Engineer: The target is an antitoxin from Nocardia: MAEISIRELRANLARYINDAQDGDEVIILRDGKPAAALVPLEMVEAFDAAEDEMLARTARQRLAENEPTVSMAEVIADLFGDRK

The starting antibody Fv, numbered sequentially along each chain, is: VH: EVQLQESGPSLVKPSQTLSLTCSVTGDSLSSENWSWIRKFPGNKLEYMGYILDTGSTDYHPSLKSRISITRDTSKNQHYLQLSSVTTEDTATYYCANGPTYYWGEGTLVTVSA VL: DIVLTQSPATLSVTPGDSVSLSCRASQSILSNLHWYQQKSHESPRLLIKYASKLVSGIPSRFSGSGSGTDFTLSINSVETEDFGMYFCQQFVDALYTFGGGTKLEIK

Computed backbone of the complex, before any changes:
């Protein structure tokens, strides 16, 4: 993932937004330190959905006792996979 | 798709000002960066500078005292002026858009007496 | 200034060979590197963005790798249309620099 200065971002803002929507995300440096990222909106929505399912699985596990926990990778794969 | 075309004289005398025009056509690009690059004999590329849609400019430090990039938003054109040219300014001049995603065809400018 | 050093300056190959072109940066540029192809009498064409992202419409025989200071453009099974100049370009800051180029030529 590329890391760009605020000066580079300011000079090419629309291009970086379009590239992020096409899956080419960047990290924004402030004073040489990673500070923020440009990501597609779908990634934010997917993260929120995965977090909600993880909390729901934790609640189900507490009610069922002894139910095995699953990894975050498995939760994300389960949430974004085809569930027919 | 964006198309860029450079135009201007192909021969400039030493001490004169080199003036080039870049005309931009095609489907809208979401880039606000309008830039000039030149390629010297021997294939060395130099990024000369840019102008943004806001009018802000930035130039290569070695050129700052004699370069000007301007634009006419109503014509979708931007311009290069390079003053006090020498034979060392002989190069193919390209205009570009994006962070150099789209380049014009280039125009050879020879500086010669 | 960030200096990009490309090697070799010239690479002579037979069509069908696989090749790698090197670009080395004078300081870390992370993944902030683009690769361009320029054939005789043509404008540069963007091949690879962000060190490794293949541009739409570019043949899959092209690939990019590396981060930090060492970057590689690879061409699997070179075709006759691939001969020409290859440049790397950094974009860490808004005033870019380019490598000196690698000429890919027929052996």
């Amino acid at each position: 993932m590329a890391e760009i200065s605020i000066r580079e971002l300011r000079a090419n803002l629309a291009r970086y937004i379009n590239d992020a929507q096409d899956g080419d995300e960047v990290i924004i440096l402030r004073d040489g330190k990673p500070a923020a990222a440009l990501v597609p909106l779908e990634m934010v929505e997917a993260f929120d959905a995965a977090e909600d399912e993880m909390l729901a699985r934790t609640a189900r596990q507490r009610l069922a006792e002894n139910e095995p926990t699953v990894s975050m990778a498995e939760v994300i794969a389960d949430l974004f996979g085809d569930r027919k | 798709e964006v198309q860029l075309q450079e135009s201007g004289p192909s021969l400039v005398k030493p001490s004169q000002t080199l003036s080039l025009t870049c005309s931009v056509t095609g489907d809208s690009l979401s880039s606000e960066n309008w830039s000039w690059i030149r390629k010297f004999p021997g294939n060395k590329l130099e990024y000369m500078g840019y102008i943004l849609d806001t009018g802000s400019t930035d130039y290569h430090p070695s050129l700052k005292s004699r370069i000007s990039i301007t634009r006419d938003t109503s014509k979708n054109q931007h311009y290069l002026q390079l003053s006090s040219v020498t034979t060392e300014d002989t190069a193919t001049y390209y205009c570009a858009n994006g962070p150099t995603y789209y380049w014009g065809e280039g125009t050879l400018v020879t500086v010669s007496a | 200034d960030i200096v990009l050093t490309q090697s070799p300056a010239t690479l002579s190959v037979t069509p069908g060979d696989s090749v790698s072109l090197s670009c080395r940066a004078s300081q870390s540029i992370l993944s902030n590197l683009h690769w361009y192809q320029q054939k005789s009498h043509e404008s540069p064409r963007l091949l690879i963005k962000y060190a490794s992202k293949l541009v739409s419409g570019i043949p899959s025989r092209f690939s990019g790798s590396g981060s930090g200071t060492d970057f590689t453009l690879s061409i699997n099974s070179v075709e006759t249309e691939d001969f020409g100049m290859y440049f790397c370009q950094q974009f860490v800051d808004a005033l870019y620099t380019f490598g000196g180029g690698t000429k890919l030529e027929i052996k």

Analyst: Every structure and effect here is predicted, and none rests on measurement.

Engineer: What does heavy Glu32Asp do in the first step?

Analyst: This CDR-H1 glutamate hydrogen-bonds to the backbone of target Leu13 and Ala14. The mutation is predicted to strengthen binding and enters the working design. Aspartate only grazes target Ala11 through Ala14, so the contacts do not explain the gain.

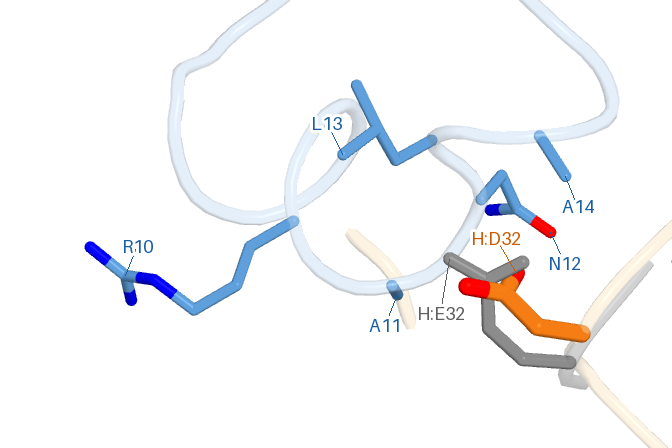
Heavy Glu32Asp beside target Arg10 through Ala14, with the old side chain gray, the new one orange and target residues blue. Dashes in these pictures mark polar contacts in a single prediction; a bond that most other predictions lack is treated as absent in the text.

Engineer: What about light Asp93Gly with light Tyr96Leu, in CDR-L3?

Analyst: The aspartate brushes target Ser5, Arg7 and Glu8, while the tyrosine hydrogen-bonds to target Glu8 and Asn12 and rests against Glu8. The pair is predicted to weaken binding greatly and is dropped. No reliable pose emerges. Leucine cannot replace those hydrogen bonds, and glycine may loosen the loop, so either could be responsible.

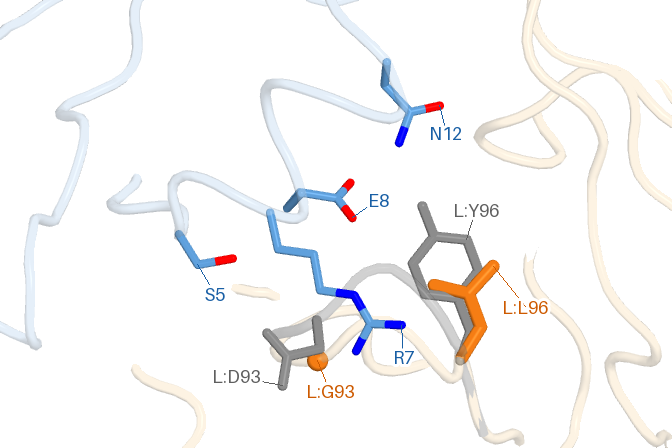
Light Asp93Gly and Tyr96Leu laid onto the earlier pose, near target Ser5, Arg7, Glu8 and Asn12.

Engineer: And light Tyr50Arg, in CDR-L2?

Analyst: The tyrosine lies against target Ala2, Tyr16, Asp24 and Val26 and hydrogen-bonds to Asp19. Predicted binding weakens sharply, so tyrosine stays. The variant cannot be placed with confidence. Despite the nearby acids, a flexible, charged side chain probably cannot replace a flat ring on this partly hydrophobic patch.

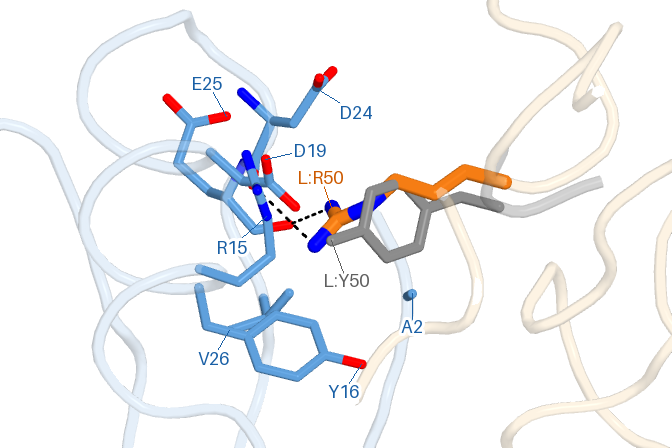
Light Tyr50Arg with target Ala2, Tyr16, Asp19, Asp24 and Val26.

Engineer: How does heavy Gly98Gln fare?

Analyst: This CDR-H3 glycine hydrogen-bonds through its backbone to target Arg15. Glutamine is predicted to weaken binding greatly and is discarded. There is no dependable pose to inspect, though the loop as it stands may struggle to accommodate this side chain.

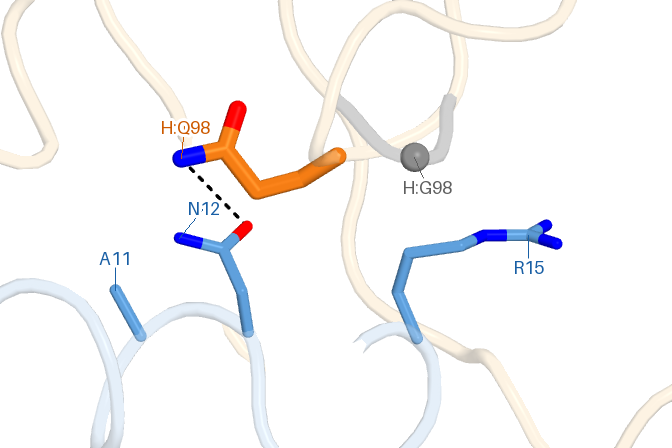
Heavy Gly98Gln near target Ala11, Asn12 and Arg15.

Engineer: What comes of light Ala94Ser?

Analyst: The alanine, in CDR-L3, skims target Arg7, Glu8 and Ala11. Predicted binding is about the same, and the working design keeps alanine. Serine skims the same residues, so its hydroxyl apparently finds no useful partner.

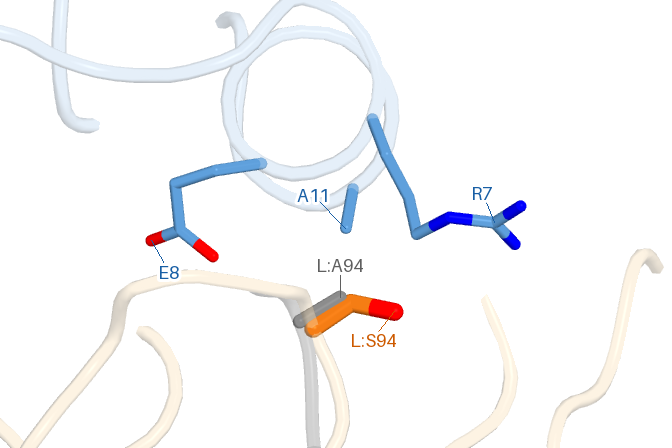
Light Ala94Ser beside target Arg7, Glu8 and Ala11.

Engineer: Suppose light Leu30Ser comes with light Val92Trp.

Analyst: The CDR-L1 leucine grazes target Glu3 and Leu29, and the CDR-L3 valine's backbone hydrogen-bonds to target Ser5. Together the mutations are predicted to strengthen binding, and both are kept. Serine settles against target Glu3 and tryptophan against target Leu29, plausibly matching polar with polar and hydrophobic with hydrophobic, though neither can be credited alone. Light Tyr50, Phe91 and Ala94 gain packing with target Asp19, Ala2 and Arg7 respectively, while light Lys53 loses its salt bridge to target Asp24.

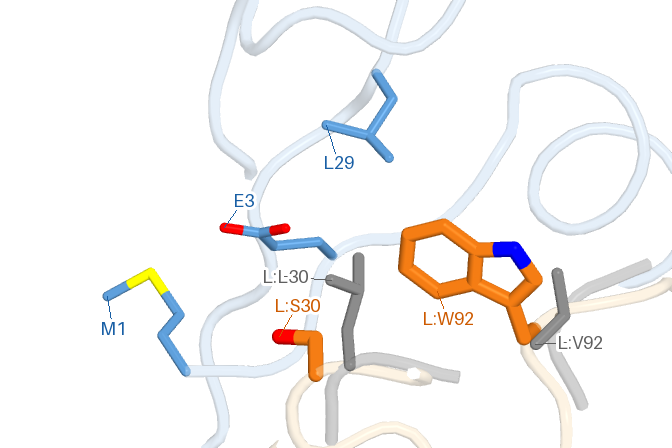
Light Val92Trp and Leu30Ser with target Met1, Glu3 and Leu29.

Engineer: What if heavy Pro99Gly accompanies light Ala94Ser?

Analyst: The CDR-H3 proline rests on target Asn12, and the alanine now meets target Arg7. This step strengthens predicted binding, so both join the working design. Glycine's backbone hydrogen-bonds to target Asn12, and serine lies against target Arg7 and Glu8. Replacing proline frees the backbone, which may allow that bond. Serine alone was neutral earlier, but its surroundings have changed, so it may contribute too.

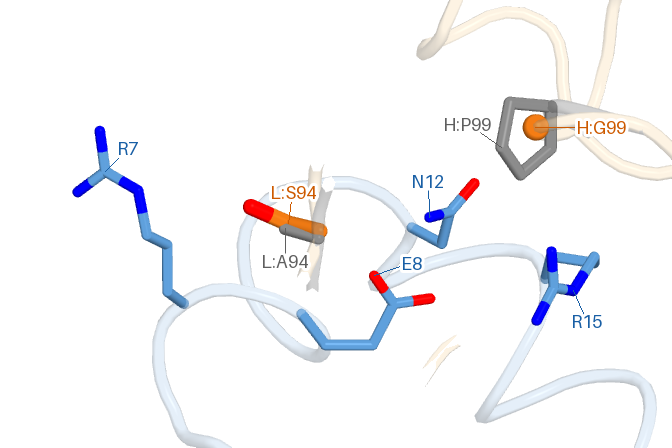
Light Ala94Ser and heavy Pro99Gly near target Arg7, Glu8, Asn12 and Arg15.

Engineer: And heavy Gly98Lys with light Val55Met?

Analyst: The glycine still bonds to target Arg15, while the CDR-L2 valine has no lasting target contact. Predicted binding is essentially unchanged, and neither is adopted. Lysine keeps the backbone bond and lies along that arginine, methionine makes no steady contact, and light Lys53 meets target Asp24. A long side chain can evidently fit at heavy 98, perhaps helped by the newly flexible heavy Gly99.

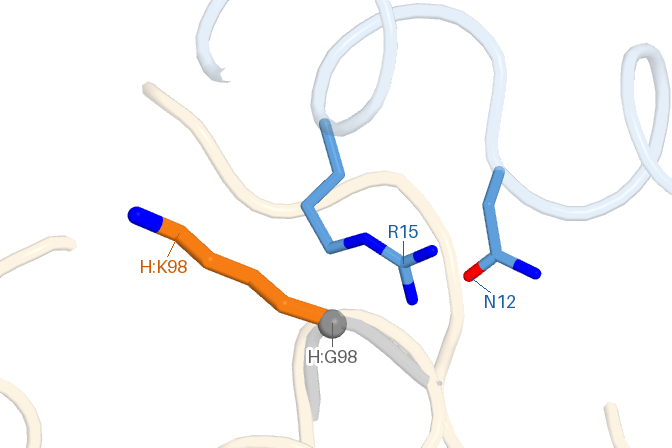
Heavy Gly98Lys beside target Asn12 and Arg15.

Engineer: What happens with heavy Ser31Gly and heavy Asp32Glu, in CDR-H1?

Analyst: The serine has no consistent contact, and the aspartate now hydrogen-bonds to the backbone of target Ala14. The pair is predicted to weaken binding and is set aside. Glutamate forms a salt bridge with target Arg15, glycine brushes target Ala14, and heavy Leu29 meets target Ala14, Arg15 and Asn18. However, heavy Gly98 loses its bond to target Arg15, so the rearrangement may cost more than the added contacts return.

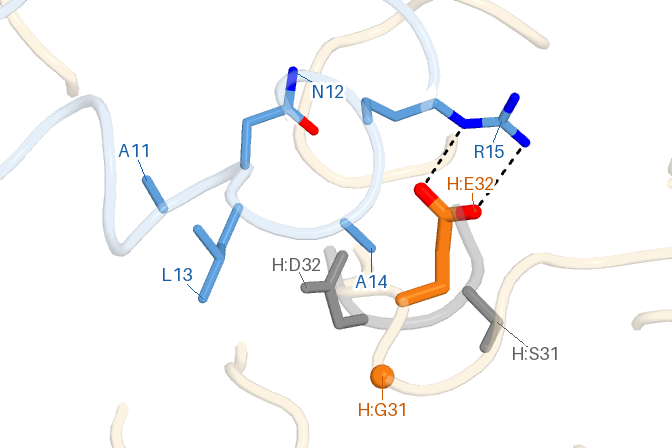
Heavy Asp32Glu and Ser31Gly alongside target Ala11 through Arg15.

Engineer: How about heavy Gly98Ser with light Asn32Gln?

Analyst: The glycine bonds to target Arg15, while the CDR-L1 asparagine sits against target Ala2 and hydrogen-bonds to the Glu3 backbone. Binding is predicted to weaken greatly, and both are rejected. Serine hydrogen-bonds to target Asn12 and the Ala11 backbone, and heavy Tyr101 gains a bond to target Arg15. Glutamine keeps the backbone bond but packs against target Glu3 and Ile4. Light Ser30 loses target Met1 and Glu3, and light Phe91 loses target Ala2. A disturbed hold on the target's N-terminus could explain the result, though neither mutation is isolated.

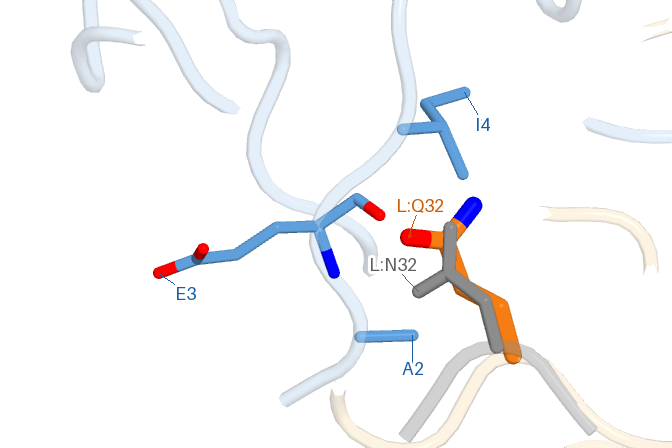
Light Asn32Gln with target Ala2, Glu3 and Ile4.

Engineer: What does light Asn32Phe do by itself?

Analyst: It replaces the same asparagine at target Ala2 and Glu3. Predicted binding weakens steeply, so asparagine remains. No trustworthy pose results. Phenylalanine's side chain cannot hydrogen-bond to the target backbone and is probably too bulky here.

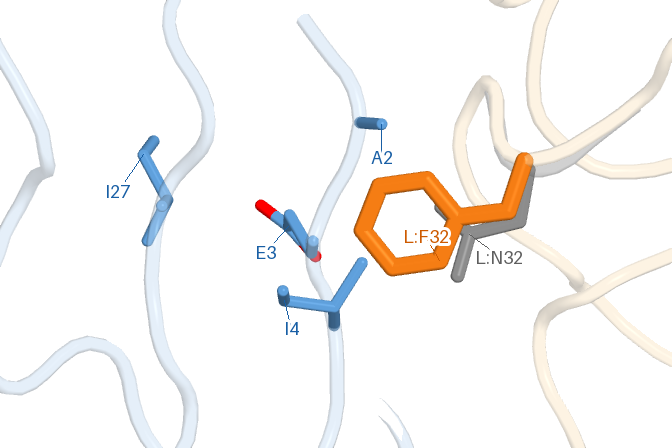
Light Asn32Phe laid onto the earlier pose, near target Ala2, Glu3, Ile4 and Ile27.

Engineer: And heavy Gly99Arg?

Analyst: This glycine makes the backbone bond to target Asn12. Arginine is predicted to weaken binding greatly and is not kept. It forms a salt bridge with target Glu8 and packs against Ala11 and Asn12, but heavy Gly98 loses its bond to target Arg15, and light Tyr96 its bond to target Asn12. The bulk likely disrupts a polar network worth more than the new charge pair.

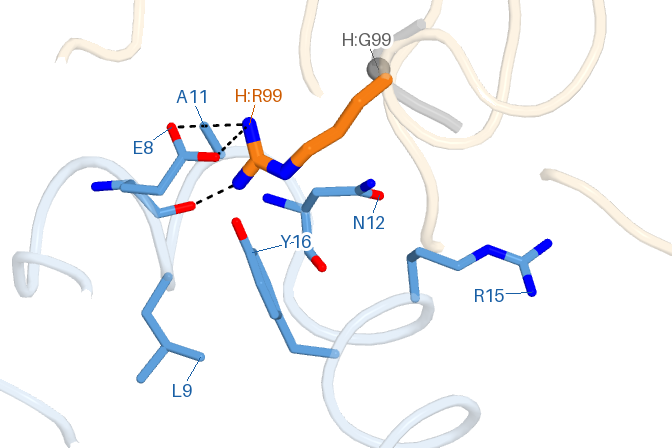
Heavy Gly99Arg among target Glu8, Ala11, Asn12, Arg15 and Tyr16.

Engineer: What about combining heavy Asp32Glu and heavy Gly98Lys?

Analyst: The old residues bond to target Ala14 and Arg15 respectively. Predicted binding stays roughly level, and the working design stands. Glutamate forms a salt bridge with target Arg15, and lysine forms one with target Glu8 while lying against Ala11 and Asn12. Light Ser30 and Ser94 gain hydrogen bonds to target Glu3 and Glu8. Losses may offset these gains: heavy Tyr50 and Tyr101 stop packing against target Ala11 and Asp19, and light Ser30 loses its bond to target Met1.

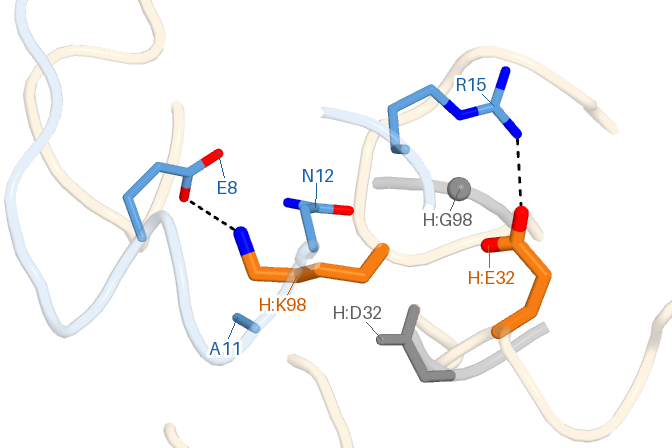
Heavy Gly98Lys and Asp32Glu near target Glu8, Ala11, Asn12 and Arg15, with the old binder laid onto the new pose.

Engineer: How does heavy Asn33Gln turn out?

Analyst: This CDR-H1 asparagine hydrogen-bonds to the backbone of target Ala11. The mutation weakens predicted binding and is dropped. Glutamine rests against target Asn12 instead, and heavy Tyr50 loses its packing with target Ala11. The extra methylene probably carries the amide past its partner.

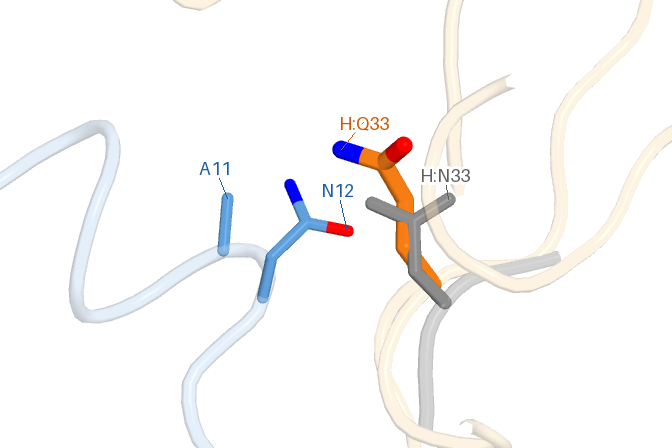
Heavy Asn33Gln beside target Ala11 and Asn12.

Engineer: And light Ser30Asn?

Analyst: The serine hydrogen-bonds to the backbone of target Met1 and touches Glu3. Asparagine is predicted to weaken binding, so serine stays. The amide bonds to target Glu3 instead, and light Tyr50 loses packing with target Asp19. Trading a backbone partner for that bond may anchor the loop less well.

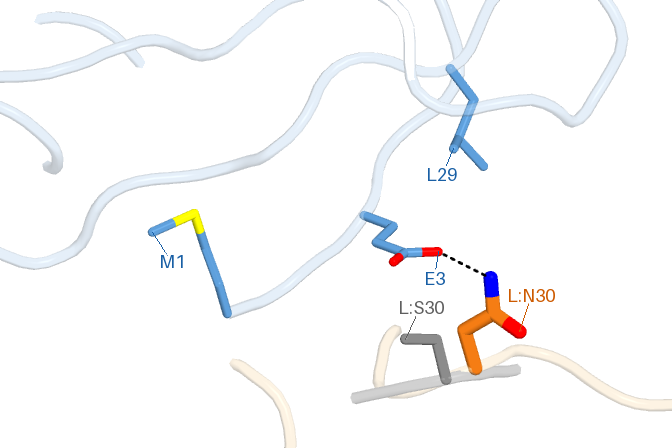
Light Ser30Asn with target Met1, Glu3 and Leu29.

Engineer: What follows from light Ser31Glu with light Tyr50Asp?

Analyst: The CDR-L1 serine touches target Met1, and the tyrosine covers target Ala2, Tyr16, Asp19, Asp24 and Val26, hydrogen-bonding to Asp19. The pair is predicted to weaken binding greatly and is discarded. The pose is unresolved. Losing the ring is a likely cause, as with arginine there, and the new acids may also repel the target's.

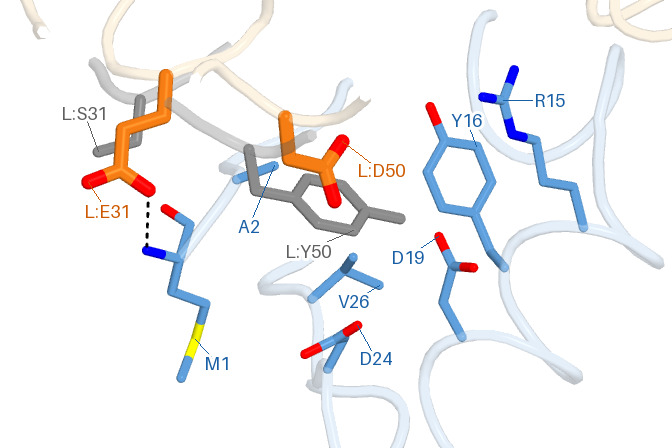
Light Tyr50Asp and Ser31Glu near target Met1, Ala2, Tyr16, Asp19, Asp24 and Val26.

Engineer: Which design is best overall?

Analyst: The one carrying heavy Glu32Asp and Pro99Gly with light Leu30Ser, Val92Trp and Ala94Ser. It is predicted to bind far more strongly than the start, with moderate confidence in the modelled interface. Its sequence is: VH: EVQLQESGPSLVKPSQTLSLTCSVTGDSLSSDNWSWIRKFPGNKLEYMGYILDTGSTDYHPSLKSRISITRDTSKNQHYLQLSSVTTEDTATYYCANGGTYYWGEGTLVTVSA VL: DIVLTQSPATLSVTPGDSVSLSCRASQSISSNLHWYQQKSHESPRLLIKYASKLVSGIPSRFSGSGSGTDFTLSINSVETEDFGMYFCQQFWDSLYTFGGGTKLEIK

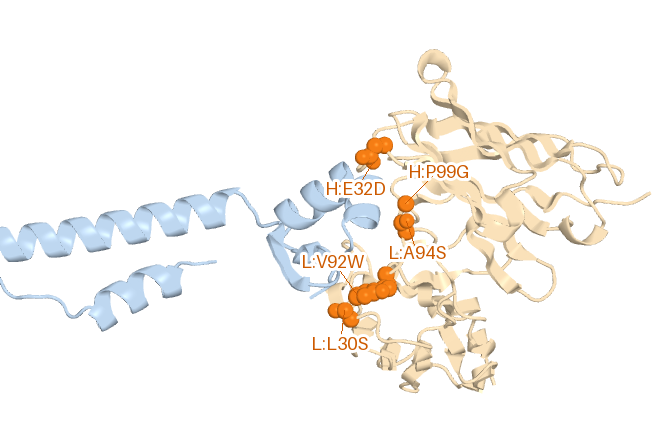
The whole final complex, with the target pale blue, the binder pale orange and side chains that differ from the start as orange spheres.

Engineer: What does this target want from a binder?

Analyst: The predictions favor aromatic side chains on the light chain: Tyr50 on the patch around target Tyr16 and Val26 and, judging from paired mutations, Trp92 on target Leu29 and Tyr96 at target Glu8 and Asn12. They favor short polar residues that reach the target backbone, with light Ser30 and Asn32 at its N-terminus and heavy Asp32 and Asn33 at its helical Ala14 and Ala11. Glycine suits heavy 98 and 99, bonding to target Arg15 and Asn12, although lysine is tolerated at 98.

Around these, heavy Tyr50 and Leu52 cover target Ala11, and heavy Tyr101 meets target Arg15 and Asp19. Salt bridges join heavy Asp58 to target Arg7, and light Lys49 to target Asp19 and Asp24. No step tests those binder positions.

The predictions disfavor charged replacements for light Tyr50, phenylalanine at light 32, arginine at heavy 99, glutamine at heavy 98 beside proline, and longer side chains at light 30 or heavy 33. Added salt bridges bring no predicted gain here when they displace existing hydrogen bonds.